# Tuning a minibinder for a DUF2141 protein

The starting design is an 80-residue, three-helix minibinder that sits mainly against loops of its target, a DUF2141 domain-containing protein from Caulobacteraceae.

Target: MLFLAAALLLLTTQAAPADSSVVVTFETGARTGSVMVALYDSEAAYNGGPAVARLAVPADGPVVARFDHLPAGDYAVKAFHDVNGDGRMNANPFGIPIEPYAFSNNAVGNMGPARWAAARFPVSGQTAQTISIR

Starting binder: SLTVEDLKKILKQVLKNVKELLKIVEKGDYSEELVNEVYDLRDKLAELIKKLKDKKELTEEDVKSIGEVIKEHWKIIFNQ

Predicted complex (target, then binder):
């Protein structure tokens, strides 16, 4: 009993300090609807896992997404501008998105998302990103 | 403007992207639902590309099928 309890305590990890932040400023073309923002804290999350945080930021004012209380680490952002406010990415008849989308570092994909390696950025303390989404 | 040959190239690139994603999600700790969705999308894309291989013109049904697979791809990309 005592040995098992000590082993369990040794296997528990201390949570990393969550005192970092990310502020993402979006430069948009249209001023309607909202910019839908997702923050990912790992390559696995970015490629198909859950976002650590999501925000919808109205585009009729400053388009700034703030994420507080983050542990230090690598992050990436996926965003699209829901210009008409229907909560969906609009596309042409061939399914190719016509609403703006973007990734952190202004990384570019090829008929798909920018790769994690291009979109990831280190976060330690107060970190800022400026993303063009037009 | 997009040609039929441009759309075939786009579909082949999308299939390449989906195959790479499949390799990632098969090895990781992802839900069965996601893994099955990526498998199904790969199969739909491969079959669609084969159907369109020798076509010079697209029917309305072809356009709808292309739209559905590309839209499904983008939903997966945005983790939706």
């Amino acid at each position: 009993m005592l040995f098992l309890a000590a082993a369990l305590l040794l296997l528990t990890t201390q949570a990393a300090p969550a005192d970092s932040s990310v502020v993402v400023t979006f430069e948009t073309g249209a001023r309607t609807g909202s910019v839908m923002v997702a923050l990912y804290d790992s390559e696995a999350a970015y490629n198909g896992g859950p976002a650590v945080a999501r925000l919808a930021v109205p585009a009729d004012g400053p388009v700034v997404a703030r994420f507080d209380h983050l542990p230090a680490g690598d992050y990436a952002v996926k965003a699209f501008h829901d210009v008409n406010g229907d909560g969906r990415m609009n596309a042409n008849p061939f399914g190719i998105p016509i609403e703006p989308y973007a990734f952190s570092n202004n990384a570019v994909g090829n008929m798909g998302p920018a790769r994690w390696a291009a979109a990831r950025f280190p976060v330690s303390g107060q970190t800022a990103q400026t993303i063009s989404i037009r | 403007s997009l040609t039929v040959e441009d759309l075939k190239k786009i579909l082949k690139q999308v299939l390449k992207n989906v195959k790479e994603l499949l390799k990632i999600v098969e090895k990781g700790d992802y839900s069965e639902e996601l893994v099955n969705e990526v498998y199904d999308l790969r199969d739909k894309l491969a079959e669609l590309i084969k159907k369109l291989k020798d076509k010079k013109e697209l029917t309305e049904e072809d356009v709808k099928s292309i739209g559905e697979v590309i839209k499904e791809h983008w939903k997966i990309i945005f983790n939706q």

The binder's first helix runs past target Phe94, Met111, Asn110 and Asn47, and its second touches Gly48. The third helix and tail reach target strands bearing Tyr40, Lys78 and Tyr101. Every structure and binding effect here is computed, not measured. Each mutant is built on and compared with the running best, initially this design.

## 1. I77D

Binder Ile77 rests against target Gly112 and Pro113, while its backbone hydrogen-bonds to Lys78. How does aspartate fare here?

Result: The calculation disfavors it. The mutant cannot be placed reliably, perhaps because a short, charged side chain suits this glycine-proline surface poorly.

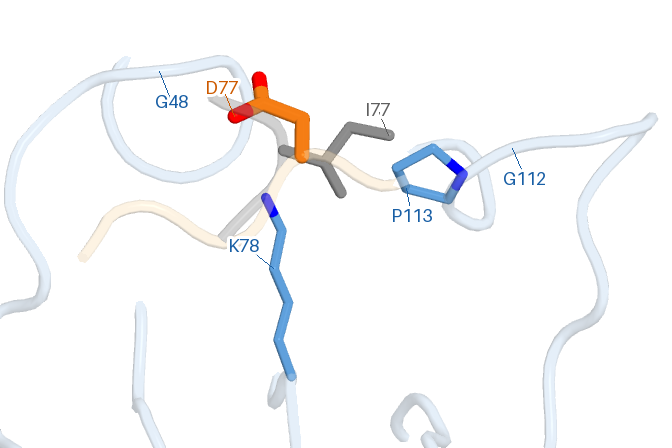
I77D, with the old side chain gray, the new one orange, and target Gly48, Lys78, Gly112 and Pro113 blue. These views use one predicted model apiece and draw its polar contacts as dashes; the text goes by what most predictions agree on, which may be fewer bonds.

## 2. I24Q, G67A and I77S

Binder Ile24 touches target Asn47, binder Gly67 has no steady partner, and Ile77 meets target Lys78, Gly112 and Pro113. What happens when all three change?

Result: The combination is disfavored, and its placement is uncertain. Losing isoleucine packing may matter, but no single change can be blamed.

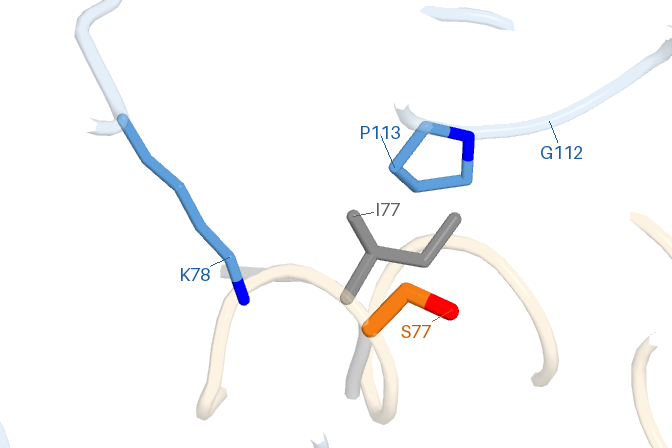
I77S beside target Lys78, Gly112 and Pro113.

## 3. N17V

Binder Asn17 hydrogen-bonds to the target backbone at Asn110 and Met111. Can similarly sized valine stand in?

Result: Valine is strongly disfavored, and no dependable arrangement emerges. Its side chain cannot form hydrogen bonds, which probably costs the first helix an anchor.

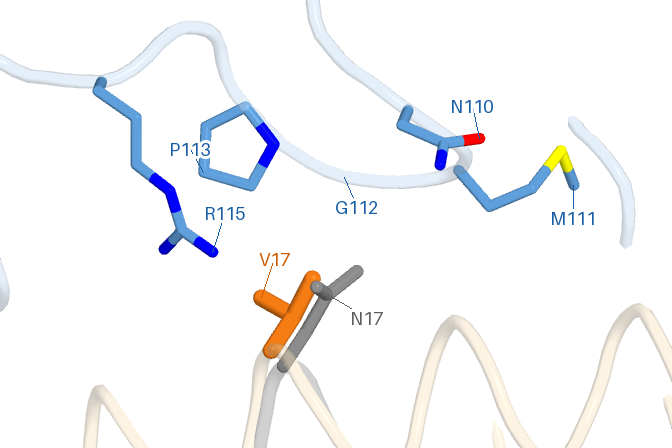
N17V laid onto the earlier design's pose, near target Asn110, Met111 and Arg115.

## 4. I24R

Binder Ile24, in the first helix, leans on target Asn47. What does a long, positive side chain do here?

Result: The calculation disfavors arginine and leaves the binder's position unsettled. A flexible, charged group may pack less well than compact isoleucine.

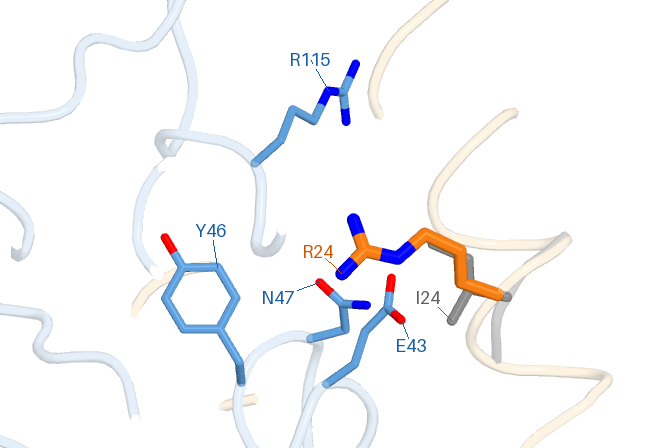
I24R laid onto the earlier design's pose, near target Glu43, Tyr46, Asn47 and Arg115.

## 5. N79D

In the binder's tail, Asn79 touches target Tyr40 and Gly48 and hydrogen-bonds to Lys78 and the backbones of Ala45 and Gly49. Its own backbone bonds to target Arg54. Does aspartate suit this site?

Result: It is heavily disfavored, with no trustworthy pose. Aspartate keeps the shape but lacks the amide that donates hydrogen bonds, so it probably leaves target carbonyls unpartnered.

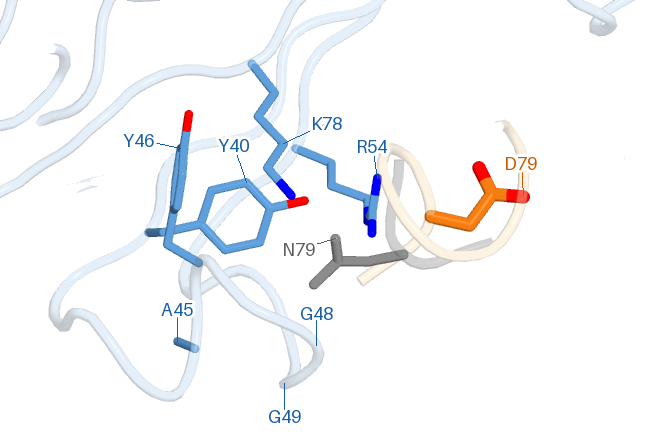
N79D laid onto the earlier design's pose, among target Tyr40, Ala45, Gly49, Arg54 and Lys78.

## 6. L7W, L58K and G67N

Binder Leu7 and Leu58 both contact target Phe94, while binder Gly67 makes no lasting contact. How do three larger residues fare?

Result: The calculation strongly disfavors the set and cannot place it with confidence. Bulk or charge may disturb the nonpolar cluster around target Phe94, though the effects cannot be separated.

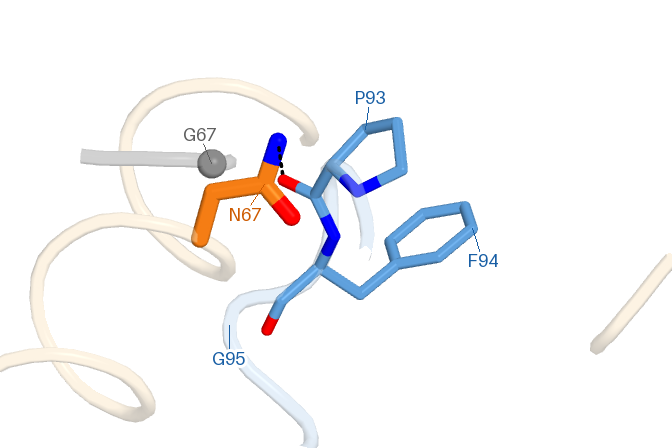
G67N near target Pro93, Phe94 and Gly95.

## 7. L2P

Leu2, in the binder's opening loop, only grazes target Phe94. What difference does proline make?

Result: Proline is strongly favored, and this mutant becomes the running best. Pro2 nestles against target Phe94, possibly because its ring steadies the loop. Elsewhere, binder Phe78 gains contact with target Phe103, and binder Asn79 a hydrogen bond to target Tyr40.

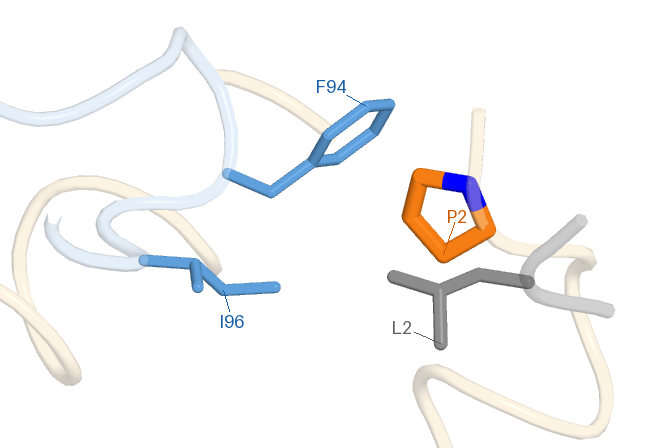
L2P beside target Phe94 and Ile96.

## 8. L7R, E20D and N79D

Binder Leu7 touches target Phe94, Glu20 forms a salt bridge with target Arg115, and Asn79 hydrogen-bonds to target Tyr40, Gly49 and Lys78. What follows from changing them together?

Result: This mutant is strongly disfavored, its placement unresolved. N79D, already costly alone in the starting design, could suffice to explain it, but the others may contribute.

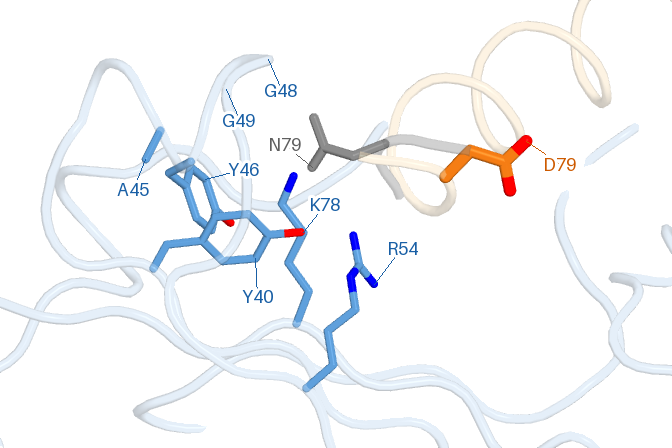
N79D among target Tyr40, Gly49, Arg54 and Lys78.

## 9. I24E

Binder Ile24 still lies against target Asn47. How is a negative charge received?

Result: The calculation disfavors it by a wide margin. Glu24 sits close to target Glu43, suggesting repulsion between like charges. Binder Phe78 also loses contact with target Phe80.

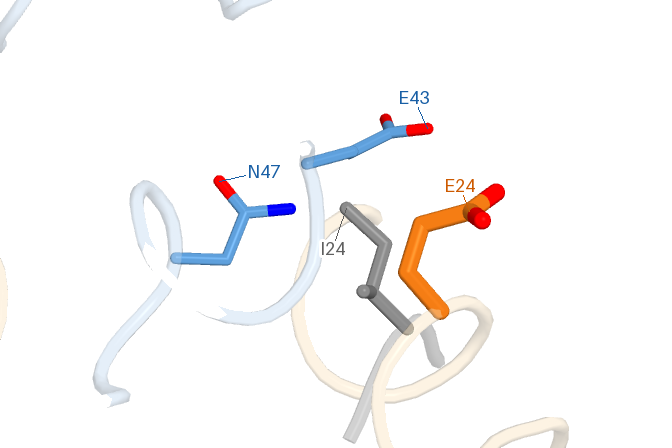
I24E near target Glu43 and Asn47.

## 10. L7K

Leu7, early in the binder's first helix, meets target Phe94. Can lysine take its place?

Result: Lysine is strongly disfavored and yields no reliable pose. Burying a charge in this nonpolar cluster is the likely cost.

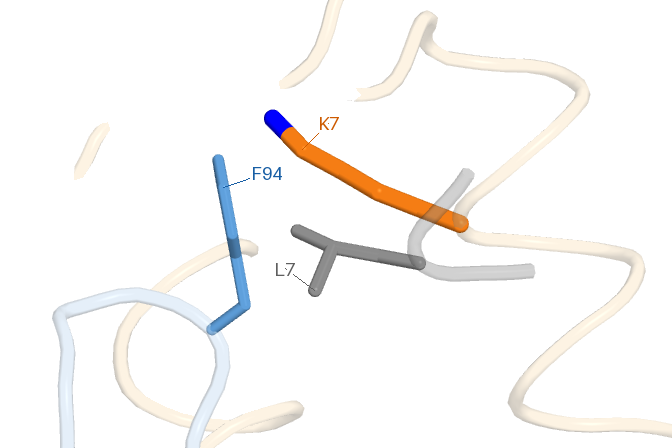
L7K beside target Phe94.

## 11. N17A

Binder Asn17 bonds to the backbone of target Asn110 and Met111. What if it shrinks to alanine?

Result: The change is disfavored. Ala17 merely brushes target Asn110, Met111 and Gly112. Binder Gln13 loses its hold on target Asn110, and Glu20 its salt bridge to target Arg115, suggesting that Asn17 helps align its neighbors.

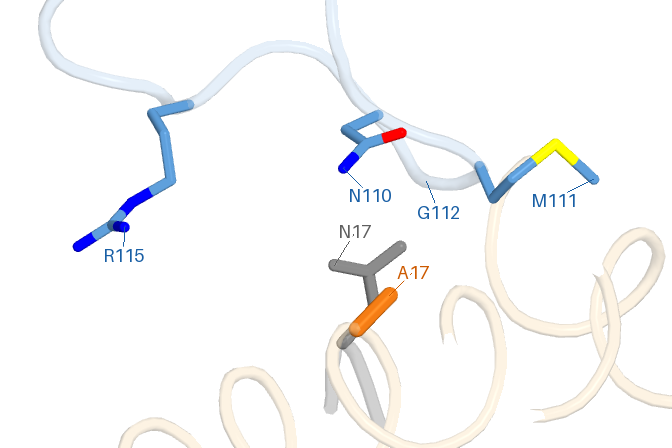
N17A near target Asn110, Met111, Gly112 and Arg115.

## 12. Q80E

The binder's last residue, Gln80, makes only glancing contact with target Phe80. Does adding charge matter?

Result: The calculation has no clear preference, so Gln80 stays. Glu80 skims target Phe80 and Met89, and binder Trp74 gains contact with target Gly112. The terminus seems too loosely engaged to matter much.

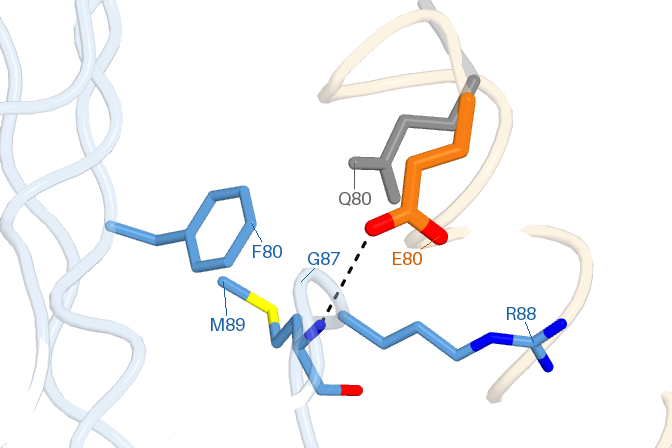
Q80E near target Phe80, Gly87, Arg88 and Met89.

## 13. L34F, H73Y and I77F

In the binder, Leu34 touches target Gly48, His73 just reaches target Met111 and Gly112, and Ile77 meets target Lys78, Gly112 and Pro113. How do these aromatic replacements fare?

Result: Together they are favored, and all three enter the running best. Phe34 keeps the Gly48 contact, while Tyr73 lies against target Met111 and Gly112 and bonds to the Met111 backbone. Phe77 retains target Lys78 and Pro113.

Elsewhere, binder Tyr30 bonds to target Ala44's backbone, Trp74 reaches target Gly112, and Phe78 leaves target Phe80. Fuller packing may explain the gain, but no change earns individual credit.

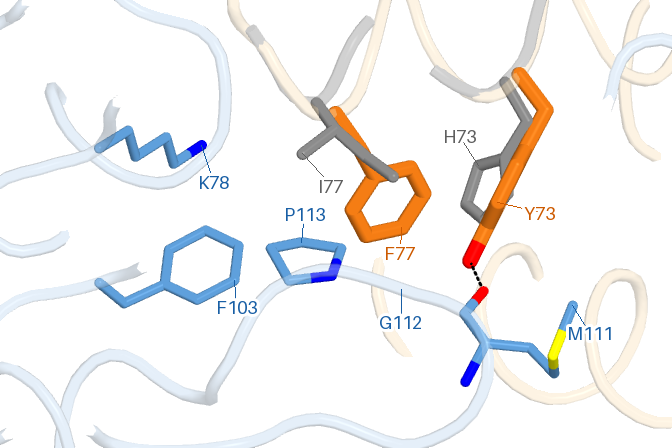
I77F and H73Y near target Lys78, Phe103, Met111, Gly112 and Pro113.

## 14. Y73H

Binder Tyr73 contacts target Met111 and Gly112. What happens when histidine returns?

Result: Neither version is clearly favored, so Tyr73 remains. His73 also hydrogen-bonds to the Met111 backbone, so tyrosine's extra packing appears dispensable. The preceding gain probably owes more to the other changes.

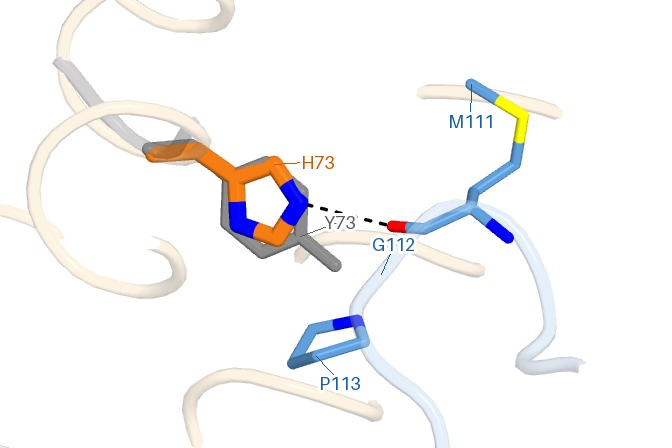
Y73H beside target Met111, Gly112 and Pro113.

## 15. W74T

Trp74, in the binder's third helix, spans target Pro97, Tyr101, Met111 and Gly112. Does threonine suit this position?

Result: The calculation strongly disfavors it and finds no convincing placement. Threonine is presumably too small to bridge the surfaces that the indole ring covers.

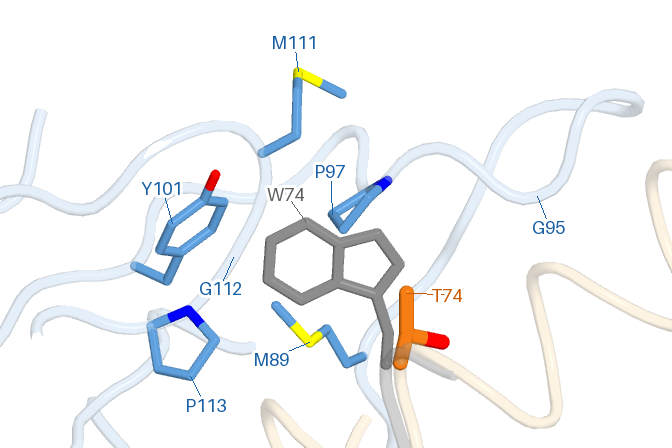
W74T laid onto the earlier design's pose, near target Pro97, Tyr101, Met111 and Gly112.

## 16. F77Q

Binder Phe77 rests on target Pro113, its backbone bonded to target Lys78. How does glutamine compare?

Result: Glutamine is favored and joins the running best. Both contacts persist, and binder Tyr30 gains a hydrogen bond to target Asn47's backbone. The local contacts do not explain the gain, but an aromatic ring appears unnecessary.

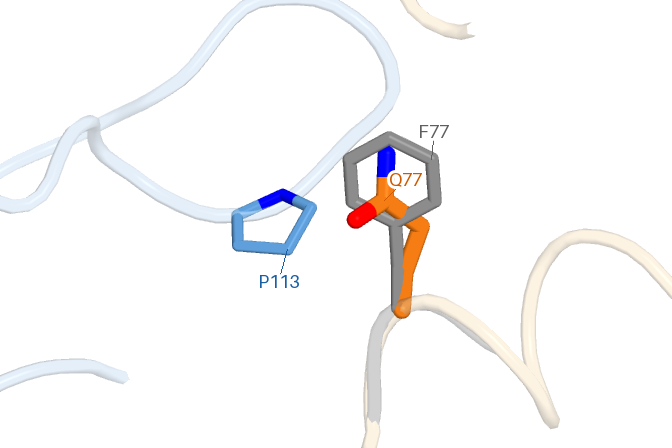
F77Q beside target Pro113.

## What the target wants

The overall best design carries L2P, L34F, H73Y and I77Q. It is strongly favored over the start, and its interface is predicted with confidence.

Final binder: SPTVEDLKKILKQVLKNVKELLKIVEKGDYSEEFVNEVYDLRDKLAELIKKLKDKKELTEEDVKSIGEVIKEYWKIQFNQ

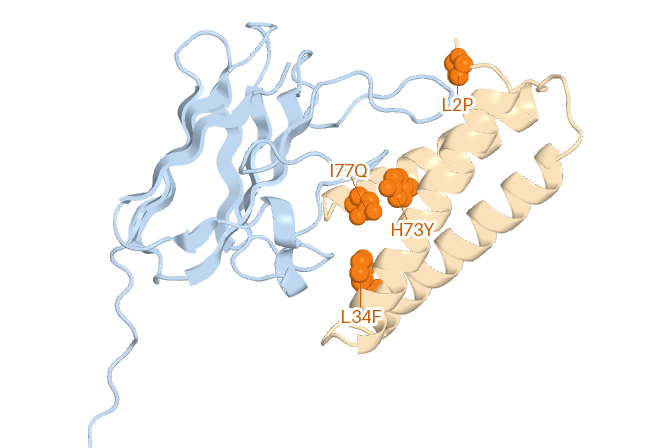
The final complex, with the target pale blue, the binder pale orange, and side chains that differ from the start as orange spheres.

The predictions favor asparagine at binder positions 17 and 79, where neutral amides can bond to the target backbone, and a large aromatic at 74. Binder Phe78, never varied, shares target Tyr101 with that ring. Around target Phe94, they favor nonpolar Pro2 and Leu7.

Binder position 24 does best with isoleucine among the residues tried, and 77 with uncharged glutamine. Phe34 is compatible but untested alone, while 73 and 80 tolerate the alternatives tried. The predictions argue against charge at 7 or 24, aspartate at 77 or 79, removing the amide at 17, and shrinking Trp74.